The binder studied here, an antibody Fv, covers a patch of helices and loops on a TfoX N-terminal domain-containing protein from Micrococcales. The patch mixes small residues, whose backbone is open to hydrogen bonding, with several acidic side chains.

Target sequence: MAYDEVLAHRIREILADEPDLTERAMFGGLGFMLSGHMAAAAGSGGDVMVRVDPADAAEHHASGLVEPMIMRGKEMAGWMEAPADAVATDEALAQVVGWGVAYVRTLPPKVKKPKAR

Starting design: VH: DVQLQESGPSLVKPSQTLSLTCSVTGDSITRDSWSWIRKFPGNRLEYMGYVSYSGDTAYNPSLKSRISITRDTSKNQYYLDLNSVTTEDTATYYCANLRRAYWGQGTLVTVSA VL: DIVLTQSPATLSVTPGNSVSLSCRASQSISHILHWYQQKSHESPRLLIKYASSRESGIPSRFSGSGSGTDFTLSINSVETEDFGMYFCQQISNAHKTFGGGTKLEIK

Co-folded model of the target and the binder:
Amino acid sequence: MAYDEVLAHRIREILADEPDLTERAMFGGLGFMLSGHMAAAAGSGGDVMVRVDPADAAEHHASGLVEPMIMRGKEMAGWMEAPADAVATDEALAQVVGWGVAYVRTLPPKVKKPKAR
Amino acid sequence: DVQLQESGPSLVKPSQTLSLTCSVTGDSITRDSWSWIRKFPGNRLEYMGYVSYSGDTAYNPSLKSRISITRDTSKNQYYLDLNSVTTEDTATYYCANLRRAYWGQGTLVTVSA
Amino acid sequence: DIVLTQSPATLSVTPGNSVSLSCRASQSISHILHWYQQKSHESPRLLIKYASSRESGIPSRFSGSGSGTDFTLSINSVETEDFGMYFCQQISNAHKTFGGGTKLEIK
């Protein structure tokens, strides 16, 4: 599967009250978008990718829940990954996803108006 | 497969800087975060800190004023400097990648006049 | 600072018997605790992540449980290769504190 369906459901429940939530399927994951910014994503192995304020990354890493996300040997600034066992509890998952929500809400919206459905 | 090897002096005088090297083979240090841990006589372990793949560091607050962790990506090495050592810094020092559970064999450093 | 208290300090066991090792935190650390084994003249070996998740390659006789402040490592049917030191480590803050260890030895 391209992403963990149970994990995606858990993230949807956390984000249920976000009025501008959209989802975008991608390679190896399902992205959760707020106002055009990806706040979090569900990976295929049950890991969670989260977008954080780069200034907070060291503090978040110190929590033990996330590691810096690396692509092709290079850090993706502002992106962190929580392994599945770190977010096995709803409390931990909500905390990690909450970092993404909090950061994305500081950014100017870039939402392209969705097509009427 | 990944291997880590500590190197440096086995004896350091009080008030000097303890300096160690970790040589990493089998992976690039730019792809992960790398830590130092020490084991005191009496088997107590202490996490010291890490350097990230981007060169950012985070240190145990107990050591923050004395510790520096750096790297040289061209040599695939990272380093520990511990300033102003005392006999209480006598320990076996390990380099490690904690996320992937890779550890060096450890090197004993004795701090003695 | 978060203090981790491991008990007992030494545990003597005949191979084939089961044991439980305790780690108690001075404040809640949720589930953010790891267990390590260290045998004589070896580096530490990760056994259990996040209180209960067994590391790949670790025999199923090892299991972890607990949350909050009280954590247990259980070894069912101890084997001779299991003797050595066992440490818990909290990961919930920048101190990443280790417990004082439990020595598992042959009775």
């Amino acid at each position: 599967m391209a992403y963990d369906e149970v994990l995606a459901h858990r993230i949807r429940e956390i984000l249920a009250d976000e009025p501008d939530l959209t989802e975008r399927a991608m390679f190896g994951g399902l992205g959760f978008m707020l106002s055009g910014h990806m706040a979090a994503a569900a990976g295929s192995g049950g890991d969670v990718m989260v977008r954080v304020d780069p200034a907070d990354a060291a503090e978040h890493h110190a929590s033990g829940l996330v590691e810096p996300m690396i692509m092709r040997g290079k850090e993706m600034a502002g992106w962190m990954e929580a392994p599945a066992d770190a977010v096995a509890t709803d409390e931990a998952l909500a905390q990690v996803v909450g970092w993404g929500v909090a950061y994305v809400r500081t950014l100017p919206p870039k939402v392209k108006k969705p097509k009427a459905r | 497969d990944v291997q880590l090897q500590e190197s440096g002096p086995s004896l350091v005088k009080p008030s000097q800087t303890l300096s160690l090297t970790c040589s990493v083979t089998g992976d690039s240090i730019t792809r992960d975060s790398w830590s130092w841990i020490r084991k005191f006589p009496g088997n107590r372990l202490e996490y010291m800190g890490y350097v990230s793949y981007s060169g950012d560091t985070a240190y145990n607050p107990s050591l923050k004023s004395r510790i520096s962790i750096t790297r040289d990506t061209s040599k695939n090495q990272y380093y520990l400097d511990l300033n102003s050592v005392t006999t209480e810094d006598t320990a076996t020092y390990y380099c490690a990648n904690l996320r992937r559970a890779y550890w060096g064999q450890g090197t004993l450093v004795t701090v003695s006049a | 600072d978060i203090v981790l208290t491991q008990s007992p300090a030494t545990l003597s066991v005949t191979p084939g018997n089961s044991v439980s090792l305790s780690c108690r935190a001075s404040q809640s650390i949720s589930h953010i605790l790891h267990w390590y084994q260290q045998k004589s003249h070896e580096s530490p070996r990760l056994l259990i992540k996040y209180a209960s998740s067994r590391e790949s390659g670790i025999p199923s006789r090892f299991s972890g449980s607990g949350s909050g402040t009280d954590f247990t490592l259980s070894i069912n049917s101890v084997e001779t290769e299991d003797f050595g030191m066992y440490f818990c480590q909290q990961i919930s803050n920048a101190h990443k504190t280790f417990g004082g260890g439990t020595k598992l030895e042959i009775k």

All structures and outcomes described here are computed predictions, and none has been measured. Numbering is sequential along each chain. Binder residues carry the prefix VH or VL, and residues without a prefix belong to the target.

At the start, VH meets His61 and the stretch from Glu67 to Glu75, while VL covers Ala62, Gly64, Leu65, Asp85 and Ala86. Each trial modifies the incumbent, the best design so far, and is compared with it.

## Trial 1: VL I32T

VL Ile32, in CDR-L1, rests against the loop residues Gly64 and Leu65. With threonine in its place, predicted affinity is higher, and the variant becomes the incumbent.

Threonine keeps only the Leu65 contact, and VH loses hydrogen bonds to His61 and Glu75. These losses do not explain the gain, though a smaller, more polar side chain may sit more easily beside exposed backbone.

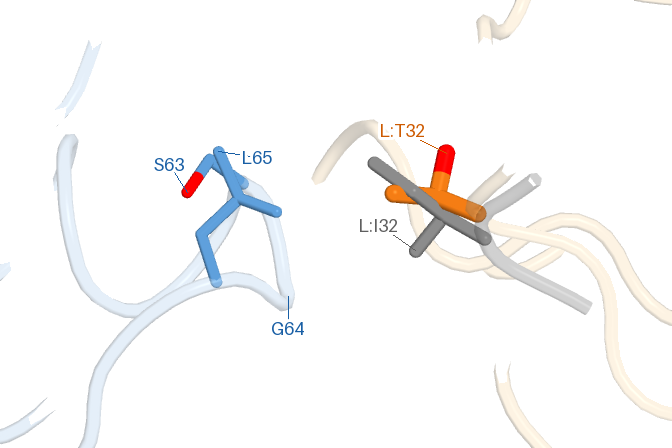
VL I32T beside Ser63, Gly64 and Leu65, with the old side chain gray, the new one orange and target residues blue. These views use one predicted model apiece and draw its polar contacts as dashes; the text goes by what most predictions agree on, which may be fewer bonds.

## Trial 2: VL S30L

Leucine replaces VL Ser30, a CDR-L1 residue that grazes Glu91. The variant is superior by the score and is carried forward.

Leucine lightly touches both Glu91 and Gln95. Elsewhere, VL His31 gains a hydrogen bond to the Asp85 backbone, and VH Tyr50 recovers its bond to His61. The longer side chain may help seat CDR-L1 against the target helix.

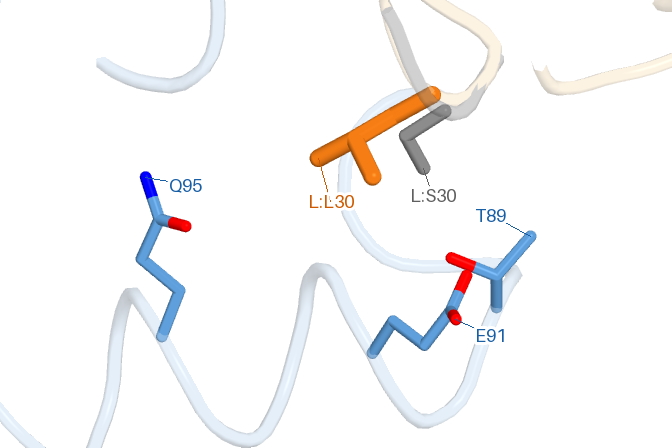
VL S30L with the target's Thr89, Glu91 and Gln95.

## Trial 3: VH Y53F

VH Tyr53, in CDR-H2, lies against Pro68, Ile70 and Glu75, and phenylalanine removes only its hydroxyl. Predicted affinity is essentially unchanged, so the incumbent stays.

The new ring contacts Ile70 alone. The hydroxyl and the other two contacts therefore seem to contribute little here.

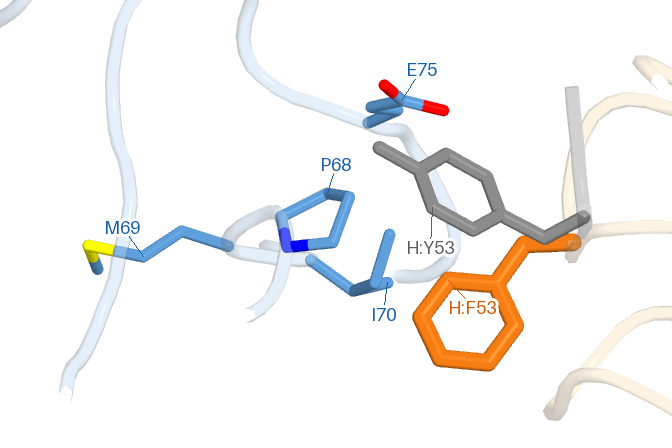
VH Y53F with the target's Pro68, Ile70 and Glu75.

## Trial 4: VL S92W

VL Ser92, in CDR-L3, makes glancing contact with Ala62 and Ser63. Exchanging it for tryptophan gives a design far inferior by the score.

The complex cannot be placed reliably, so no new contacts can be assigned. The indole is plausibly too large for a position so near the target helix.

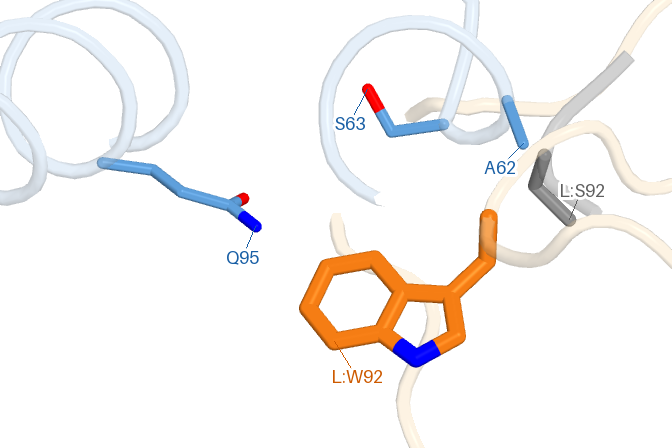
VL S92W with the target's Ala62, Ser63 and Gln95.

## Trial 5: VL S92Q

The same serine beside Ala62 and Ser63 now becomes glutamine, which is polar and flexible. Predicted affinity is much lower.

Glutamine only brushes the same two residues, while VH Tyr50 loses His61, VH Tyr53 loses Ile70, and VH Asp32 approaches the like-charged Glu67. Together with the tryptophan result, this suggests that added bulk here disturbs the seating of the whole Fv.

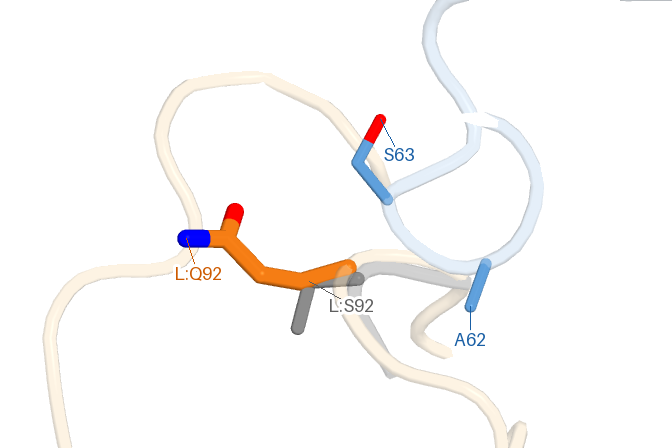
VL S92Q with the target's Ala62 and Ser63.

## Trial 6: VH Y50N

Asparagine replaces VH Tyr50, a CDR-H2 residue that both leans on His61 and hydrogen bonds to it. By the score, the result is far inferior.

Asparagine makes no lasting contact with the target. Its amide can form hydrogen bonds, but it probably lacks the reach and packing surface of the ring.

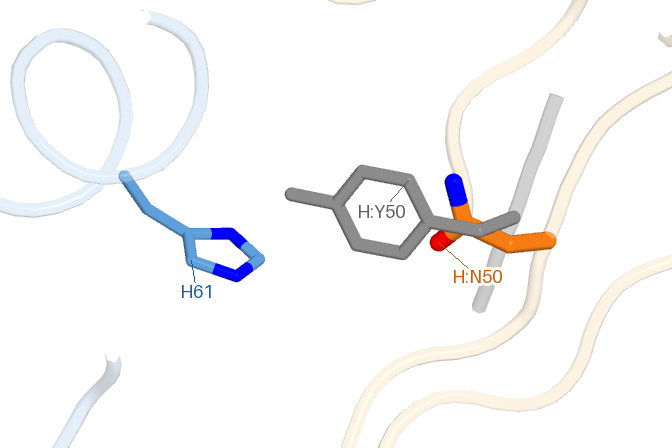
VH Y50N with the target's His61.

## Trial 7: VH Y50F + VH R99F

Phenylalanine replaces both VH Tyr50, the partner of His61, and VH Arg99, which lies against Glu67 from CDR-H3. The pair leaves predicted affinity far lower.

No dependable binding geometry emerges. One substitution removes a hydrogen-bonding hydroxyl and the other a positive charge beside an acid, so either or both could be responsible.

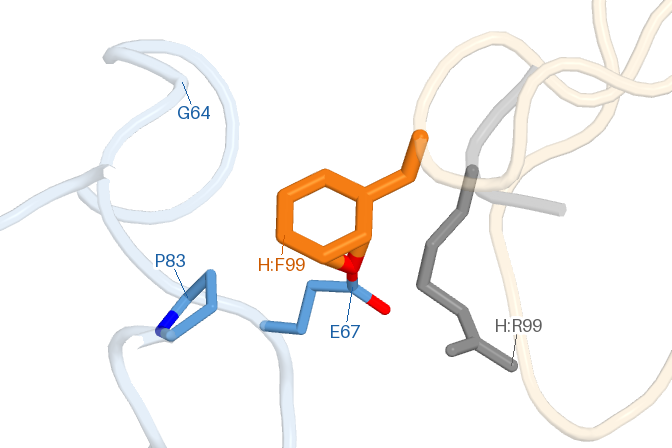
VH R99F with the target's Gly64, Glu67 and Pro83.

## Trial 8: VL S28H

VL Ser28, in CDR-L1, has no persistent target contact and is changed to histidine. This design is superior by the score and takes over as the incumbent.

Histidine just reaches Glu91. A longer polar side chain that can carry some positive charge may suit this acidic edge, although so light a contact is thin evidence.

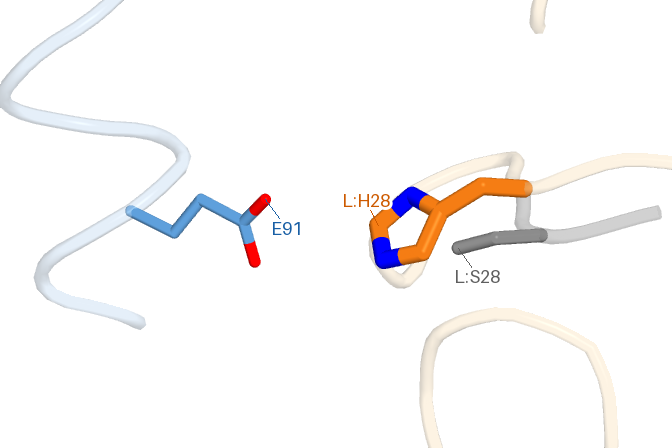
VL S28H with the target's Glu91.

## Trial 9: VH Y53Q

In the incumbent, VH Tyr53 contacts Pro68, Ile70 and Glu75 and also hydrogen bonds to Glu75. When it becomes glutamine, predicted affinity is lower.

Glutamine retains only Ile70, while neighboring VH Ser54 gains a bond to Glu75. Phenylalanine keeps that same single contact without penalty in trial 3, so the aromatic ring itself appears to matter.

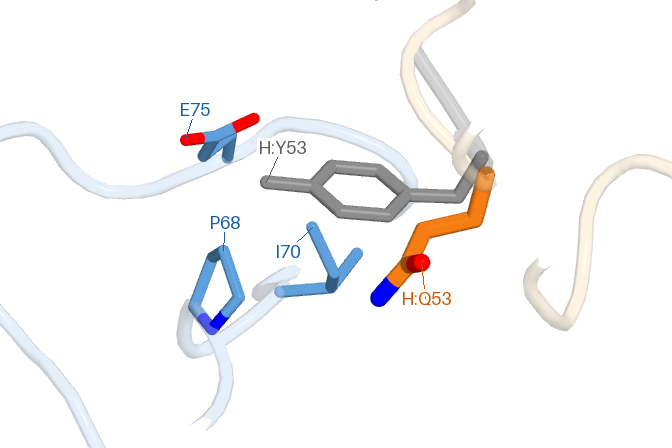
VH Y53Q with the target's Pro68, Ile70 and Glu75.

## Trial 10: VL K96S

VL Lys96, in CDR-L3, donates a hydrogen bond to the backbone of Ala62. Shortening it to serine makes the design far inferior by the score.

Serine has no stable target contact. VH also rearranges: VH Tyr50 loses His61, VH Tyr53 trades Ile70 for His61, and VH Arg99 bonds to the Val66 backbone. Lysine probably acts as an anchor, since free carbonyls at the end of a helix suit a long, positive donor.

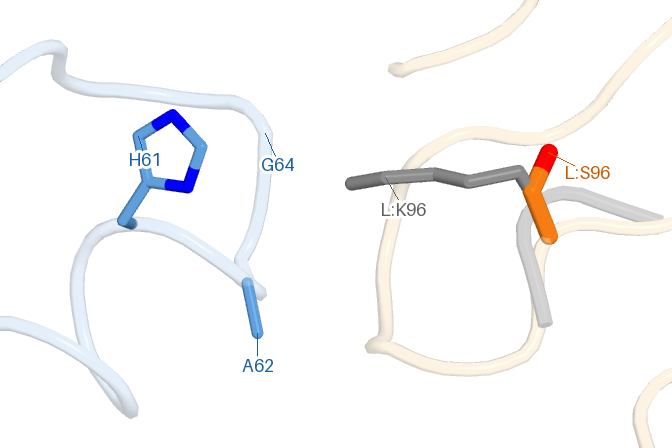
VL K96S with the target's His61, Ala62 and Gly64.

## Trial 11: VH R99K + VL H31N

VH Arg99, which has no steady partner in this incumbent, becomes lysine. VL His31, a CDR-L1 residue that bonds to the backbones of Asp85 and Ala86 and lies against Ala86 and Thr89, becomes asparagine. Predicted affinity is lower for the pair.

Lysine contacts Glu67 and forms a salt bridge with it, but VH Asp32 also moves near that acid. Asparagine keeps only the Ala86 backbone bond. Repulsion or lost contacts may outweigh the salt bridge, but the two substitutions cannot be separated here.

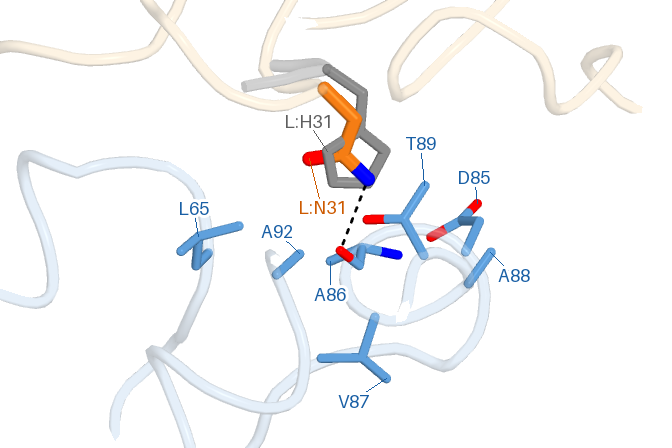
VL H31N with target residues including Asp85, Ala86 and Thr89.

## Trial 12: VH R99H

Histidine now replaces VH Arg99, still without a steady partner, as the only substitution. The variant proves far inferior by the score.

Its placement on the target is uncertain, and the incumbent's contacts do not explain the loss. Arginine's length and dependable charge may matter near Glu67 even without a fixed contact, whereas histidine is shorter and mostly neutral.

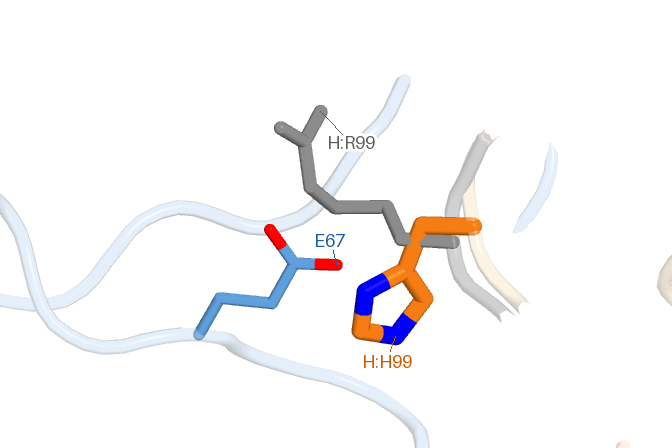
VH R99H, laid onto the earlier design's pose, with the target's Glu67.

## Trial 13: VH D56S + VH R99K

VH Asp56, in CDR-H2 near the like-charged Glu75, becomes serine, and the unpartnered VH Arg99 becomes lysine. Predicted affinity is much lower.

No reliable complex is obtained, although removing an acid near Glu75 might be expected to help. Every variant lacking VH Arg99 has lost ground, which casts suspicion on the lysine, but VH D56S is never tested alone.

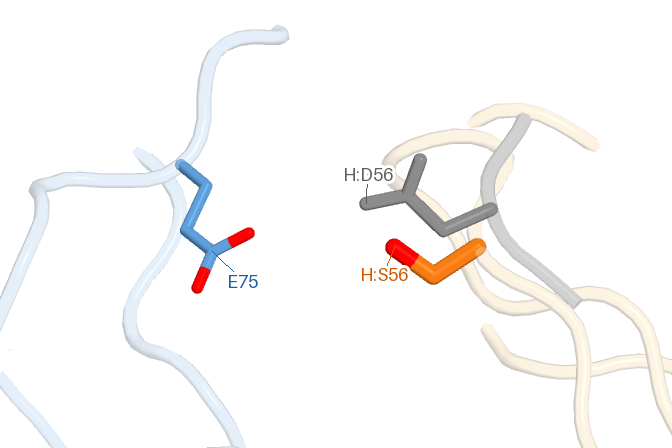
VH D56S, laid onto the earlier design's pose, with the target's Glu75.

## Trial 14: VH D32G + VL H31N

VH Asp32, in CDR-H1 and without a lasting contact, becomes glycine. VL His31, which engages Asp85, Ala86 and Thr89, again becomes asparagine. The combination is superior by the score, and both substitutions enter the incumbent.

Glycine grazes His61, and asparagine keeps the Ala86 backbone bond. VH Tyr53 leaves Ile70 and takes over His61 from VH Tyr50, while VL Leu30 settles against Gln95 and VL Lys49 against Asp85. Removing an acid that approaches Glu67 in other variants may allow a closer fit, but neither substitution can be credited alone.

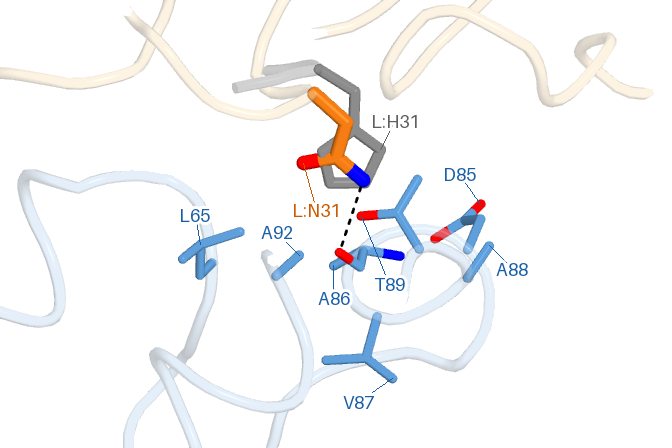
VL H31N with target residues including Leu65, Asp85, Ala86 and Thr89.

## Trial 15: VH G32K

The new VH Gly32, just within reach of His61, is changed to lysine. Predicted affinity is far lower, and glycine stays.

Lysine finds no consistent partner. His61 returns from VH Tyr53 to VH Tyr50, and VL Lys49 loses its packing against Asp85. This partial reversal of trial 14 suggests that the position benefits from small size more than from positive charge.

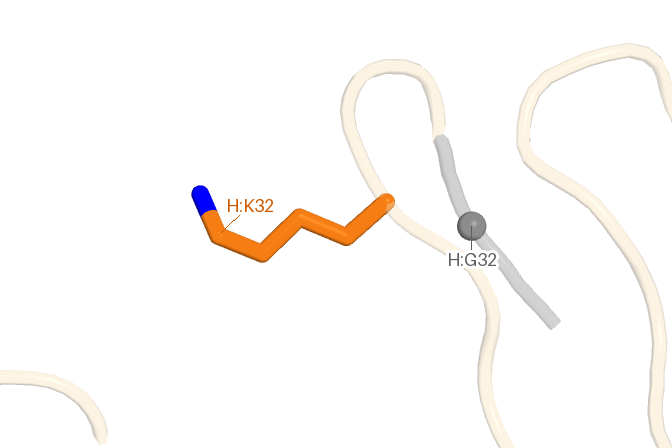
VH G32K, with no target residue near enough to be drawn.

## Trial 16: VH Y50N

VH Tyr50 now only skims Ala62, and asparagine is tried in this new setting. The design is far inferior by the score.

Asparagine again has no enduring contact. Losing so faint a touch hardly accounts for the result, and the His61 bond may not be the whole explanation in trial 6 either. The ring may support the neighboring loops or the junction of VH and VL.

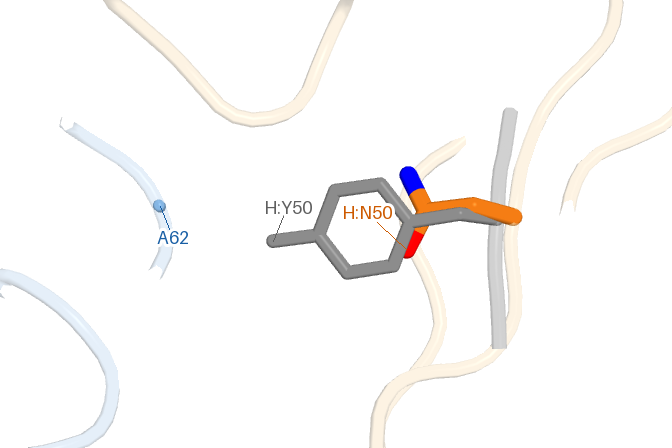
VH Y50N with the target's Ala62.

## The resulting design

The best design is that of trial 14, carrying VH D32G and VL S28H + S30L + H31N + I32T. Its predicted affinity is much higher than that of the starting design, and its interface is modelled with confidence.

Final design: VH: DVQLQESGPSLVKPSQTLSLTCSVTGDSITRGSWSWIRKFPGNRLEYMGYVSYSGDTAYNPSLKSRISITRDTSKNQYYLDLNSVTTEDTATYYCANLRRAYWGQGTLVTVSA VL: DIVLTQSPATLSVTPGNSVSLSCRASQHILNTLHWYQQKSHESPRLLIKYASSRESGIPSRFSGSGSGTDFTLSINSVETEDFGMYFCQQISNAHKTFGGGTKLEIK

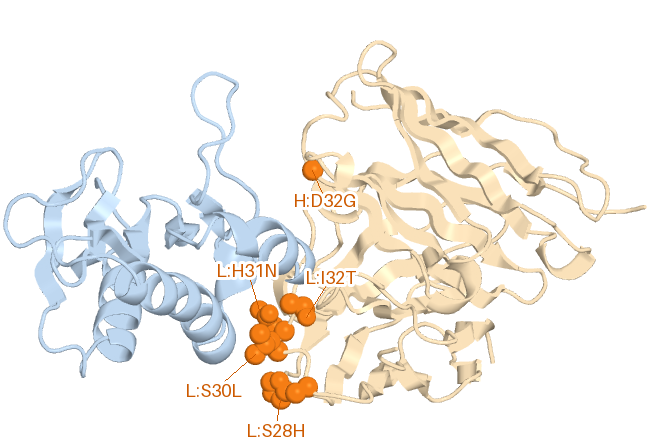
The whole final complex, with the target pale blue, the binder pale orange and side chains that differ from the start as orange spheres.

## What the target wants

The predictions favor a binder that hydrogen bonds to exposed backbone and meets the target's acids with well-placed positive charges. In the final model, VL Lys96, VL Tyr50, VH Arg99 and VL Asn31 bond to the backbones of Ala62, Gly64, Val66 and Ala86, respectively. VH Arg99 also forms a salt bridge with Glu67, while VL Lys49 and VL Ser53 hold Asp85. The trials support long, basic side chains at VL 96 and VH 99, with arginine preferred at the latter. The roles of VL 49, VL 50 and VL 53 rest on modelled contacts alone.

Around these anchors, the predictions favor tyrosine at VH 50, an aromatic ring at VH 53, and small residues at VH 32 and VL 92. In CDR-L1, they favor threonine at VL 32 against Leu65, with histidine at VL 28 and leucine at VL 30 reaching toward the helix that bears Glu91 and Gln95. They disfavor bulk at VL 92, lysine at VH 32, amides in place of the CDR-H2 rings, and shortening of the basic anchors. Even residues with little visible contact can be costly to replace.